Q: What chemical problem does this site pose for a binder?

A: The target is a VapC-family toxin, a bacterial ribonuclease with a PIN domain. The site mixes two kinds of surface: greasy ground, including exposed tryptophan, and acidic side chains close by. A binder has to cover the first without leaving its own polar groups stranded, and answer the second with positive charge. Every pose and verdict here is a structure prediction model's reading of the interface, not a laboratory measurement.

The target's sequence: MILLDTHVLVWWAGGDIQKLSEQASRALAAAQDDGRIYVSAISAWEIAALVARGRIGLALEPQAWLDEVGRSKAVEFVPLDNSIAVQSTRLPGDFHKDPADRFIVATSRHIGVPVVTADDKILHYEHVRTIW

The starting nanobody, numbered sequentially along the chain: EVQLLESGGGLVQPGGSLRLSCAASGRPISGFNMAWFRQAPGKERELVSDISHLGTYKYADSVKGRFTISRDNSKNTLYLQMNSLKPEDTAVYYCNAARLESGGTVHYWGQGTLVTVSS

This is the structural model for those sequences.
């Protein structure tokens, strides 16, 4: 079982699997067939915001794109409940203040699964398990 | 193992239409990321359009609004509908199937089908 950061979600669900590291590819292969792939609800917001700012392009409107992702039996969206939201402000050690990254890390810690991510800030944070 | 066979290429006038097919055998294509690539003479192969294993799809900017990718799972076949063809669309078109597997990413390629757009 794994949690995807937003860019890994976009790459995996969009078929850009050549952008994945070898370890991320193995983890996704196992999870898509025999496991669970978690996606934070904050990634839905982050995708919509990035599209709105012209930072990424999708072939579908963000809602339709996310609906297609959610049809996968392996995919489960994790809502931002009060517990995750509060934990995101109380992450141990030094961690960068970007809200989306903090919510993803807090979700990972809350549900006890590693984050698949290429983001150096998350990879170097010592209080979350990561795959890359 | 997956085998891919493209068809539907040919000579067409500017403004015309063609429908490419990629018939797959060996495994169902529903679990694969499927794509059309093209390679014009003297150029590098480029992505034209893809459709992911989850059904999300993309188009190269040069073909948006003119080309439509689709699949028919009952026929195990990928399609590319090409409308409003231009001379710059002249290329060999290749079908690709890719999937993450435990032993690494697997890729399968077809032999290609030639599309020539010329008056």
């Amino acid at each position: 079982m794994i949690l995807l950061d937003t860019h890994v979600l976009v790459w995996w669900a969009g078929g850009d699997i050549q952008k994945l590291s070898e370890q991320a590819s193995r983890a996704l292969a196992a999870a898509q067939d025999d496991g669970r792939i978690y996606v934070s609800a904050i990634s839905a917001w982050e995708i919509a915001a990035l599209v709105a700012r012209g930072r990424i392009g999708l072939a579908l409107e963000p809602q339709a794109w996310l609906d297609e992702v959610g049809r996968s039996k392996a995919v489960e969206f994790v809502p931002l409940d009060n517990s995750i939201a509060v934990q995101s402000t109380r992450l141990p050690g030094d961690f960068h203040k970007d809200p989306a990254d903090r919510f993803i890390v807090a979700t990972s810690r809350h549900i006890g699964v590693p984050v698949v991510t290429a983001d150096d800030k998350i990879l170097h944070y010592e209080h979350v398990r990561t795959i890359w | 193992e997956v085998q891919l066979l493209e068809s539907g290429g040919g000579l067409v006038q500017p403004g015309g239409s063609l429908r490419l097919s990629c018939a797959a055998s060996g495994r169902p294509i529903s679990g694969f990321n499927m794509a059309w690539f093209r390679q014009a003479p003297g150029k590098e192969r480029e992505l034209v359009s893809d459709i992911s294993h989850l059904g999300t799809y993309k188009y190269a900017d040069s073909v948006k609004g003119r080309f439509t990718i689709s699949r028919d799972n009952s026929k195990n076949t990928l399609y590319l509908q090409m409308n409003s063809l231009k001379p710059e669309d002249t290329a060999v078109y290749y079908c690709n199937a890719a999937r993450l597997e435990s032993g690494g990413t697997v890729h399968y390629w077809g032999q290609g089908t030639l599309v020539t757009v010329s008056s």

Q: How does the starting nanobody meet this surface?

A: Mostly through CDR2 and CDR3. In CDR2, Ser52 and Thr56 hydrogen-bond to the backbone of the target's Ala13, Leu54 sits against Trp12, Ala13 and Val69, and Tyr57 rests on Ala59. Lys58 pairs with the target's Asp16, while the binder's Asp50 lies near that same acid, an awkward match of like charges. In CDR3, Arg99 pairs with Asp33 and Leu100 nestles among Ile17, Ser25 and Ala29. This design is the first incumbent.

Step 1: Y57K + S102W

Q: True or false: relative to the incumbent, Y57K + S102W would favor binding to the target.

A: False; it is predicted to disfavor binding, and by a wide margin, so the incumbent stays. Tyr57 in CDR2 covers the target's Ala59, and Ser102 in CDR3 only grazes Ala29. With both changed, the model no longer settles on a trustworthy pose. Lysine probably makes a poor replacement for an aromatic ring on a greasy spot, but the pair cannot show which mutation does the harm.

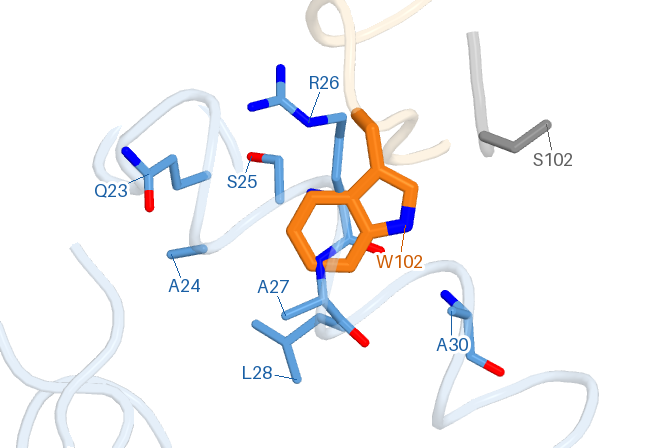
S102W laid onto the earlier design's pose, with the old side chain gray, the new one orange and the target's residues, among them Ser25, Arg26 and Ala30, blue. Here and below, any dashes link polar atoms that lie close in one sampled model; the discussion ignores those that don't recur across predictions.

Step 2: S52D + S102E

Q: Does S52D + S102E favour binding or disfavour it?

A: Disfavours it, strongly, in the model's view; the incumbent is kept. Ser52, in CDR2, hydrogen-bonds to the backbone of the target's Ala13 and touches Gly14. Once both serines become acids, no dependable placement remains. Added negative charge likely sits badly near a target surface that already carries Asp16, Asp33 and Asp34, though the blame cannot be divided between the two.

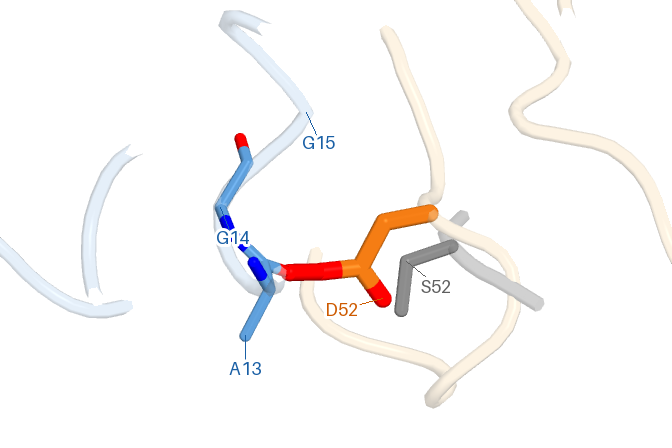
S52D in close-up, with the target's Ala13, Gly14 and Gly15.

Step 3: Y57E + A98G

Q: Relative to the incumbent, would Y57E + A98G be expected to raise or lower binding to the target?

A: Lower it, most likely, and by a lot; neither mutation is carried forward. Tyr57 loses its ring over the target's Ala59, while Ala98, in CDR3, had made only slight contact with Ile17. The predicted interface becomes unreliable. A charged glutamate is probably unwelcome where an aromatic ring lay on alanine, but A98G came along too, so the cause stays shared.

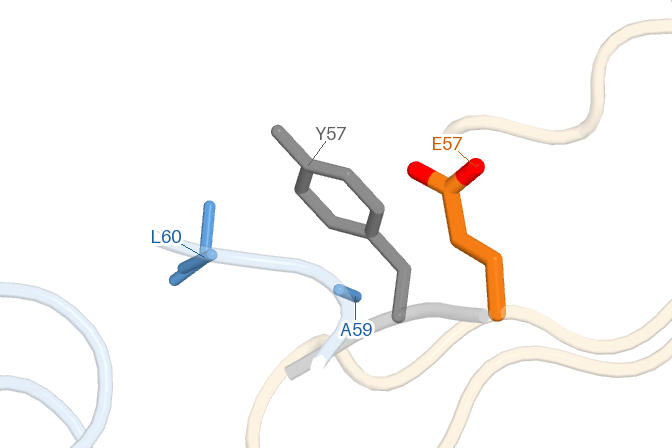
Y57E in close-up, with the target's Ala59 and Leu60.

Step 4: S52G

Q: Evaluate S52G: better binder, worse binder, or equivalent?

A: Worse binder, by a large predicted margin, so Ser52 stays. This time the mutation is alone. Glycine has no side chain to hydrogen-bond to the backbone of the target's Ala13, and the model can no longer place the complex with confidence. The likely reason is that lost bond.

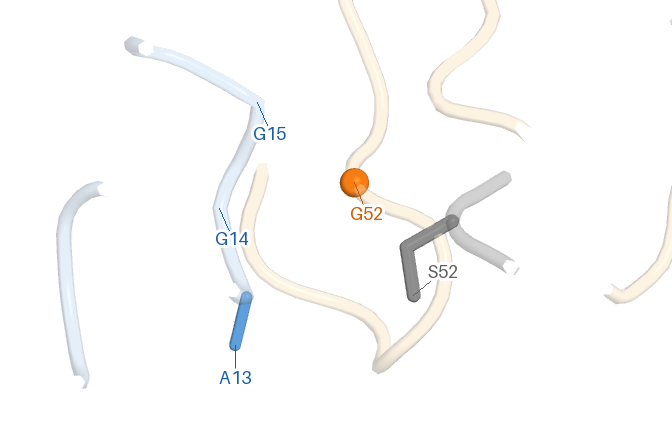
S52G in close-up, with the target's Ala13, Gly14 and Gly15.

Step 5: D50F + S52P

Q: Rank D50F + S52P against the incumbent: which binds the target more strongly?

A: The incumbent is predicted to bind far more strongly, and it remains in place. D50F removes the CDR2 acid that sits near the target's Asp16, which might have looked like relief. But S52P also takes away the hydroxyl that bonds to Ala13, and the pose becomes untrustworthy. Losing that bond probably hurts; whether D50F helps or harms by itself is left open.

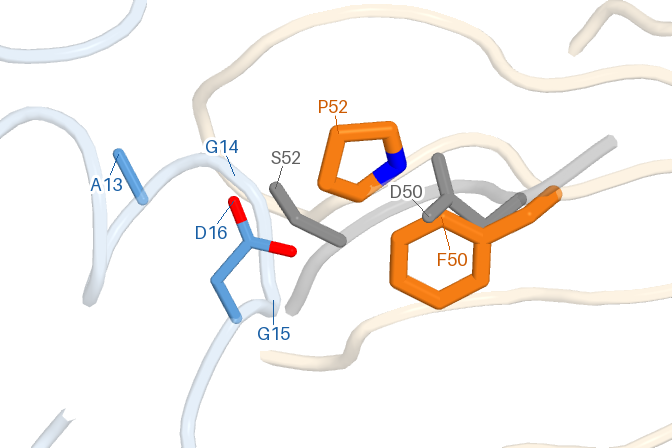
S52P and D50F in close-up, with the target's Ala13, Gly14, Gly15 and Asp16.

Step 6: N33V + Y57T

Q: Rate N33V + Y57T as a modification to the nanobody's binding.

A: Harmful, most likely, and severely so; the incumbent holds. Asn33, in CDR1, leans on the target's Gly15, and Tyr57 covers Ala59. After the double mutation neither contact can be relied on. Threonine is much smaller than tyrosine and has no ring, so it probably covers less of the surface, though N33V may contribute as well.

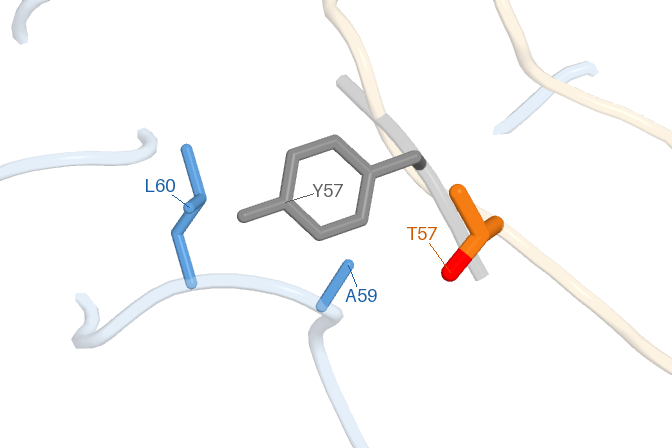
Y57T in close-up, with the target's Ala59 and Leu60.

Step 7: T56S + Y57F

Q: True or false: relative to the incumbent, T56S + Y57F would favor binding to the target.

A: False; binding is predicted to be about unchanged, and the incumbent is retained. Phe57 still rests on the target's Ala59. Ser56 swaps the hydrogen bond to the backbone of Ala13 for one to Trp65, and Asn33 loses its touch on Gly15. A plausible reading is that the ring at 57 matters more than its hydroxyl, although the two mutations could also be offsetting each other.

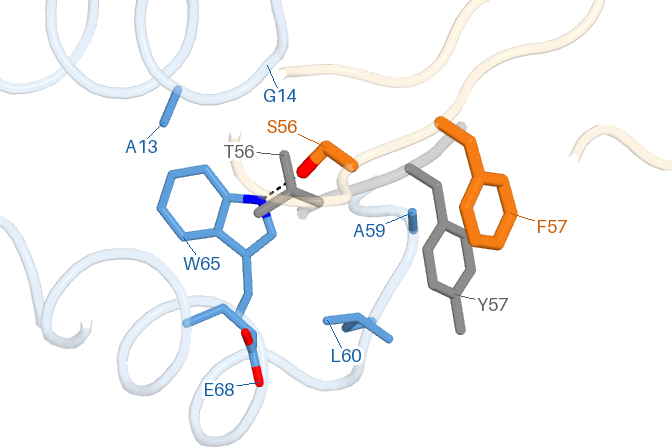
T56S and Y57F in close-up, with the target's Ala13, Gly14, Ala59, Leu60, Trp65 and Glu68.

Step 8: L100S

Q: Does L100S favour binding or disfavour it?

A: Disfavours it, by a large predicted margin, so Leu100 stays. This CDR3 residue fits among the target's Ile17, Ser25 and Ala29, and its backbone hydrogen-bonds to Gln32. With serine there, the model finds no pose it can stand behind. Serine is probably too small and too polar to replace leucine's greasy contact.

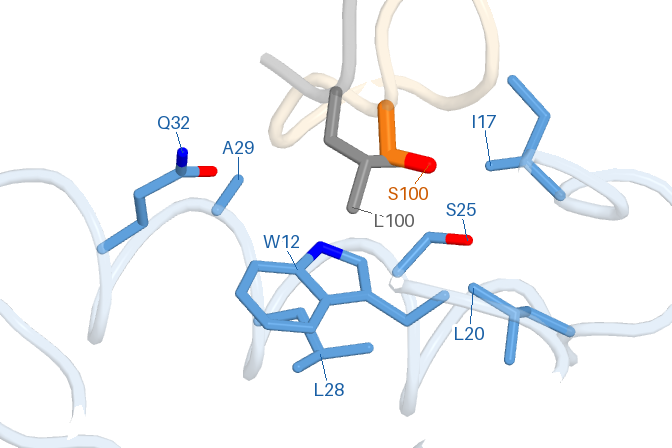
L100S in close-up, with the target's Trp12, Ile17, Leu20, Ser25, Leu28, Ala29 and Gln32.

Step 9: T56V

Q: Relative to the incumbent, would T56V be expected to raise or lower binding to the target?

A: Raise it, most likely; the variant is ranked better and becomes the new incumbent, carrying Val56 forward. Thr56 had hydrogen-bonded to the backbone of the target's Ala13 and touched Trp65. Val56 gives up the bond, keeps Trp65 and adds Gly14. The likely reason is that a purely greasy side chain suits a position beside tryptophan.

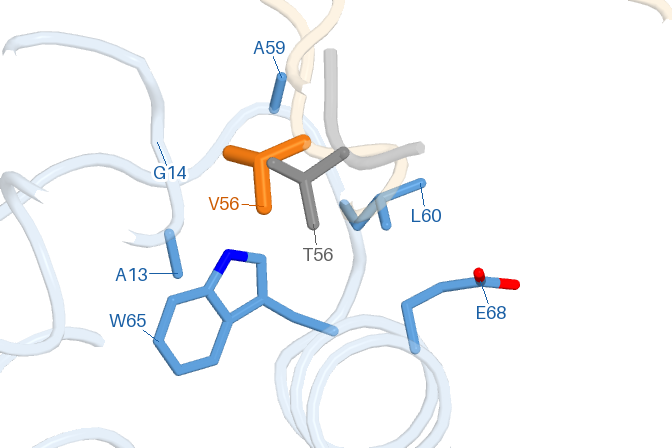
T56V in close-up, with the target's Ala13, Gly14, Ala59, Leu60, Trp65 and Glu68.

Step 10: Y57A

Q: Evaluate Y57A: better binder, worse binder, or equivalent?

A: Worse binder, in the model's estimate, though not as drastically as some earlier variants; Tyr57 is kept. In the incumbent it covers the target's Ala59 and Leu60. Ala57 just grazes Ala59 and misses Leu60. With no other mutation involved, the loss probably reflects the missing bulk.

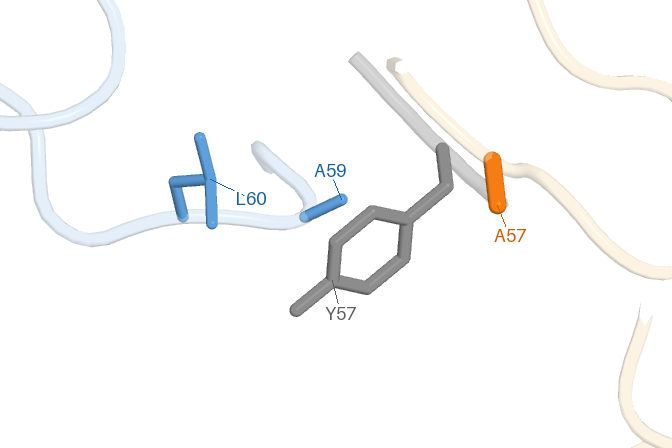
Y57A in close-up, with the target's Ala59 and Leu60.

Step 11: N33D + L54N

Q: Rank N33D + L54N against the incumbent: which binds the target more strongly?

A: The incumbent, by a wide predicted margin, and it stays. Leu54, in CDR2, lies against the target's Trp12, Ala13 and Val69, while Asn33 in CDR1 touches Gly15. Neither contact survives in a dependable pose. Polar asparagine is probably a poor stand-in for leucine on such greasy ground, but N33D could share the blame.

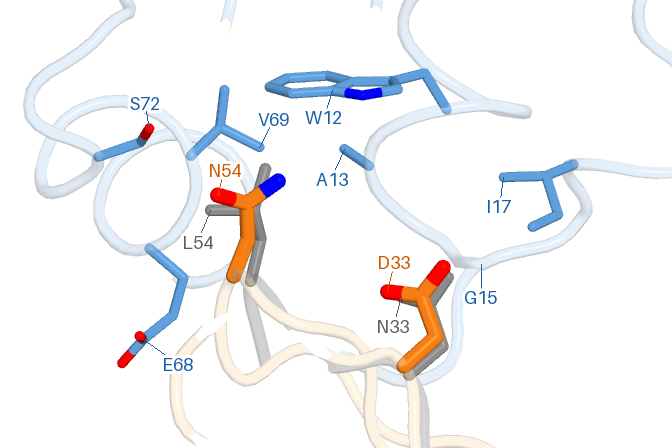
L54N and N33D in close-up, with target residues including Trp12, Ala13, Gly15 and Val69.

Step 12: S52N

Q: Rate S52N as a modification to the nanobody's binding.

A: Harmful, most likely, and heavily so; Ser52 remains. Asparagine can also hydrogen-bond, yet the model does not recover a reliable pose with the target's Ala13 and Gly14. Being polar is evidently not enough here. Asparagine's extra size may be the trouble, though the contacts cannot confirm it.

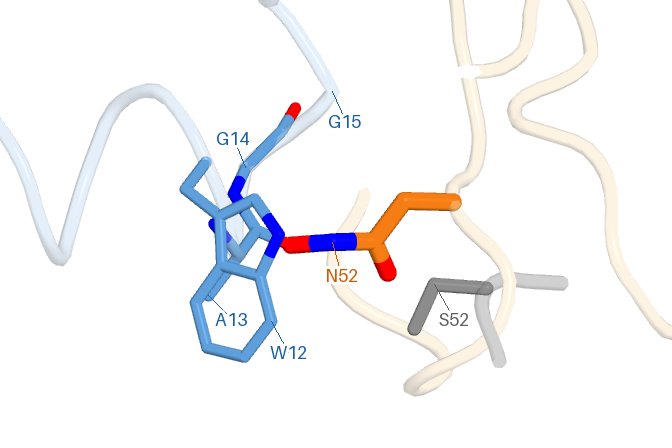
S52N in close-up, with the target's Trp12, Ala13, Gly14 and Gly15.

Step 13: V56D

Q: True or false: relative to the incumbent, V56D would favor binding to the target.

A: False; it is predicted to disfavor binding strongly, so Val56 stays. Valine touches the target's Gly14 and Trp65, and with aspartate the confident interface is gone. A negative charge is probably costly to bury against tryptophan, and the target's Glu68 is nearby as well.

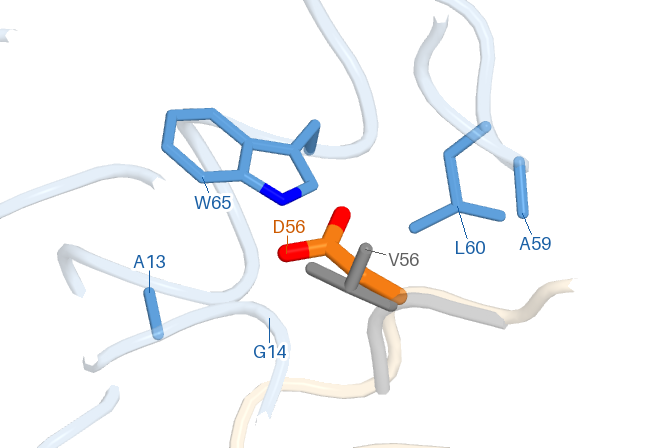
V56D laid onto the earlier design's pose, with the target's Ala13, Gly14, Ala59, Leu60 and Trp65.

Step 14: S102I

Q: Does S102I favour binding or disfavour it?

A: Neither, it seems; the prediction is about level, and the incumbent keeps Ser102. In CDR3, Ser102 only brushes the target's Ala29, whereas Ile102 sits against both Ala29 and Ala30. The added contact brings no predicted gain, and the contacts do not explain why.

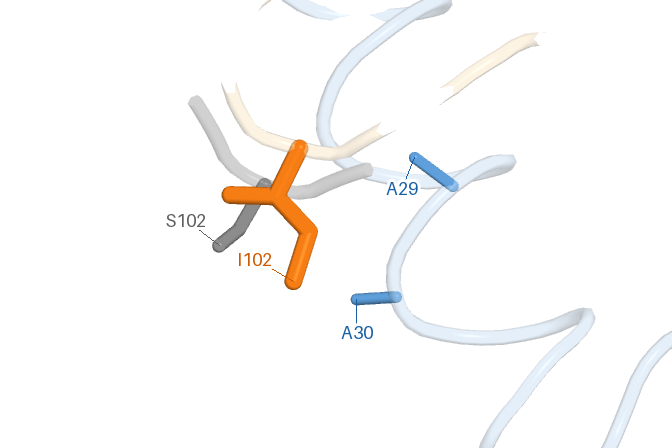
S102I in close-up, with the target's Ala29 and Ala30.

Step 15: S52R

Q: Relative to the incumbent, would S52R be expected to raise or lower binding to the target?

A: Lower it, most likely, by a large margin; Ser52 is kept again. Arginine brings positive charge to a target with acids nearby, but the model loses its grip on the pose around Ala13 and Gly14. The side chain is probably too large for a place that serine fills.

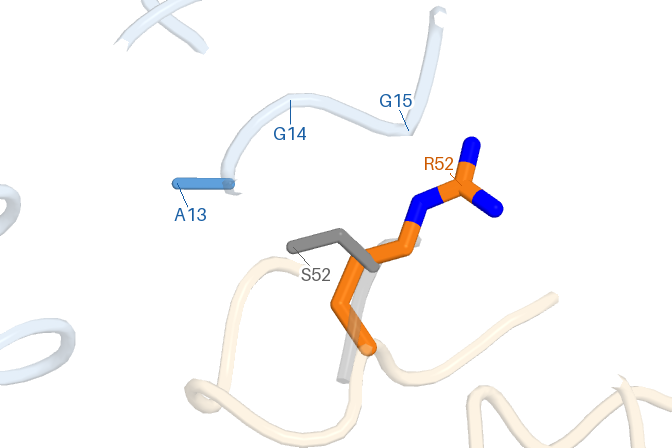
S52R in close-up, with the target's Ala13, Gly14 and Gly15.

Step 16: V56F + S102R

Q: Evaluate V56F + S102R: better binder, worse binder, or equivalent?

A: Better binder, by a large predicted margin; both mutations are carried into a new incumbent. Phe56 reaches the target's Ala13, Ala59, Leu60, Trp65, Glu68 and Val69, well beyond valine's reach, and Arg102 forms a salt bridge with Asp34. His53 also gains a hydrogen bond to the backbone of Trp12, while Thr105 loses Ile17. Aromatic bulk and matched charge both plausibly help, but their shares cannot be separated.

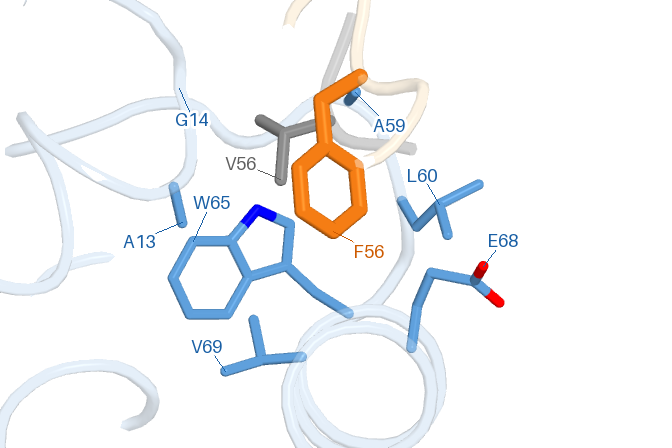
V56F in close-up, with the target's Ala13, Gly14, Ala59, Leu60, Trp65, Glu68 and Val69.

Q: Which design stands best overall?

A: The one from step 16, which differs from the starting nanobody by T56F + S102R and is predicted to bind far more strongly.

Its sequence: EVQLLESGGGLVQPGGSLRLSCAASGRPISGFNMAWFRQAPGKERELVSDISHLGFYKYADSVKGRFTISRDNSKNTLYLQMNSLKPEDTAVYYCNAARLERGGTVHYWGQGTLVTVSS

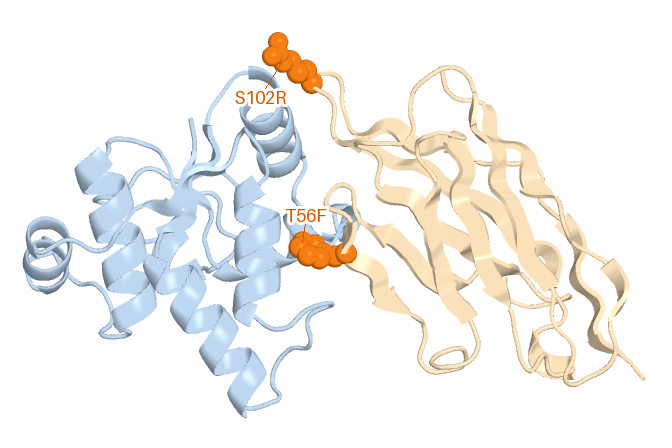
The whole final complex, target pale blue and binder pale orange, with the side chains that differ from the start as orange spheres.

Q: What does this target want from a binder?

A: At 52, the predictions favor serine: every replacement tried fares far worse, and glycine, asparagine and arginine do so alone. At 56, they favor greasy side chains: valine beats threonine, aspartate fails badly, and phenylalanine looks better still, though it arrived with S102R. At 57, keep an aromatic ring. Alanine alone is worse, phenylalanine seems tolerated, and lysine, glutamate and threonine fail in company.

Leucine at 100 is strongly favored over serine, and leucine at 54 probably matters too, though its only test was shared with N33D. At 102, isoleucine changes little, while arginine, facing the target's Asp34, is promising but unproven alone. Lys58 and Arg99 already pair with target acids and were never varied, so keeping them is the cautious choice. Asp50, close to the target's Asp16, remains an open question. Above all, the predictions warn against putting acids at 56, or polar side chains where leucine meets the greasy surface.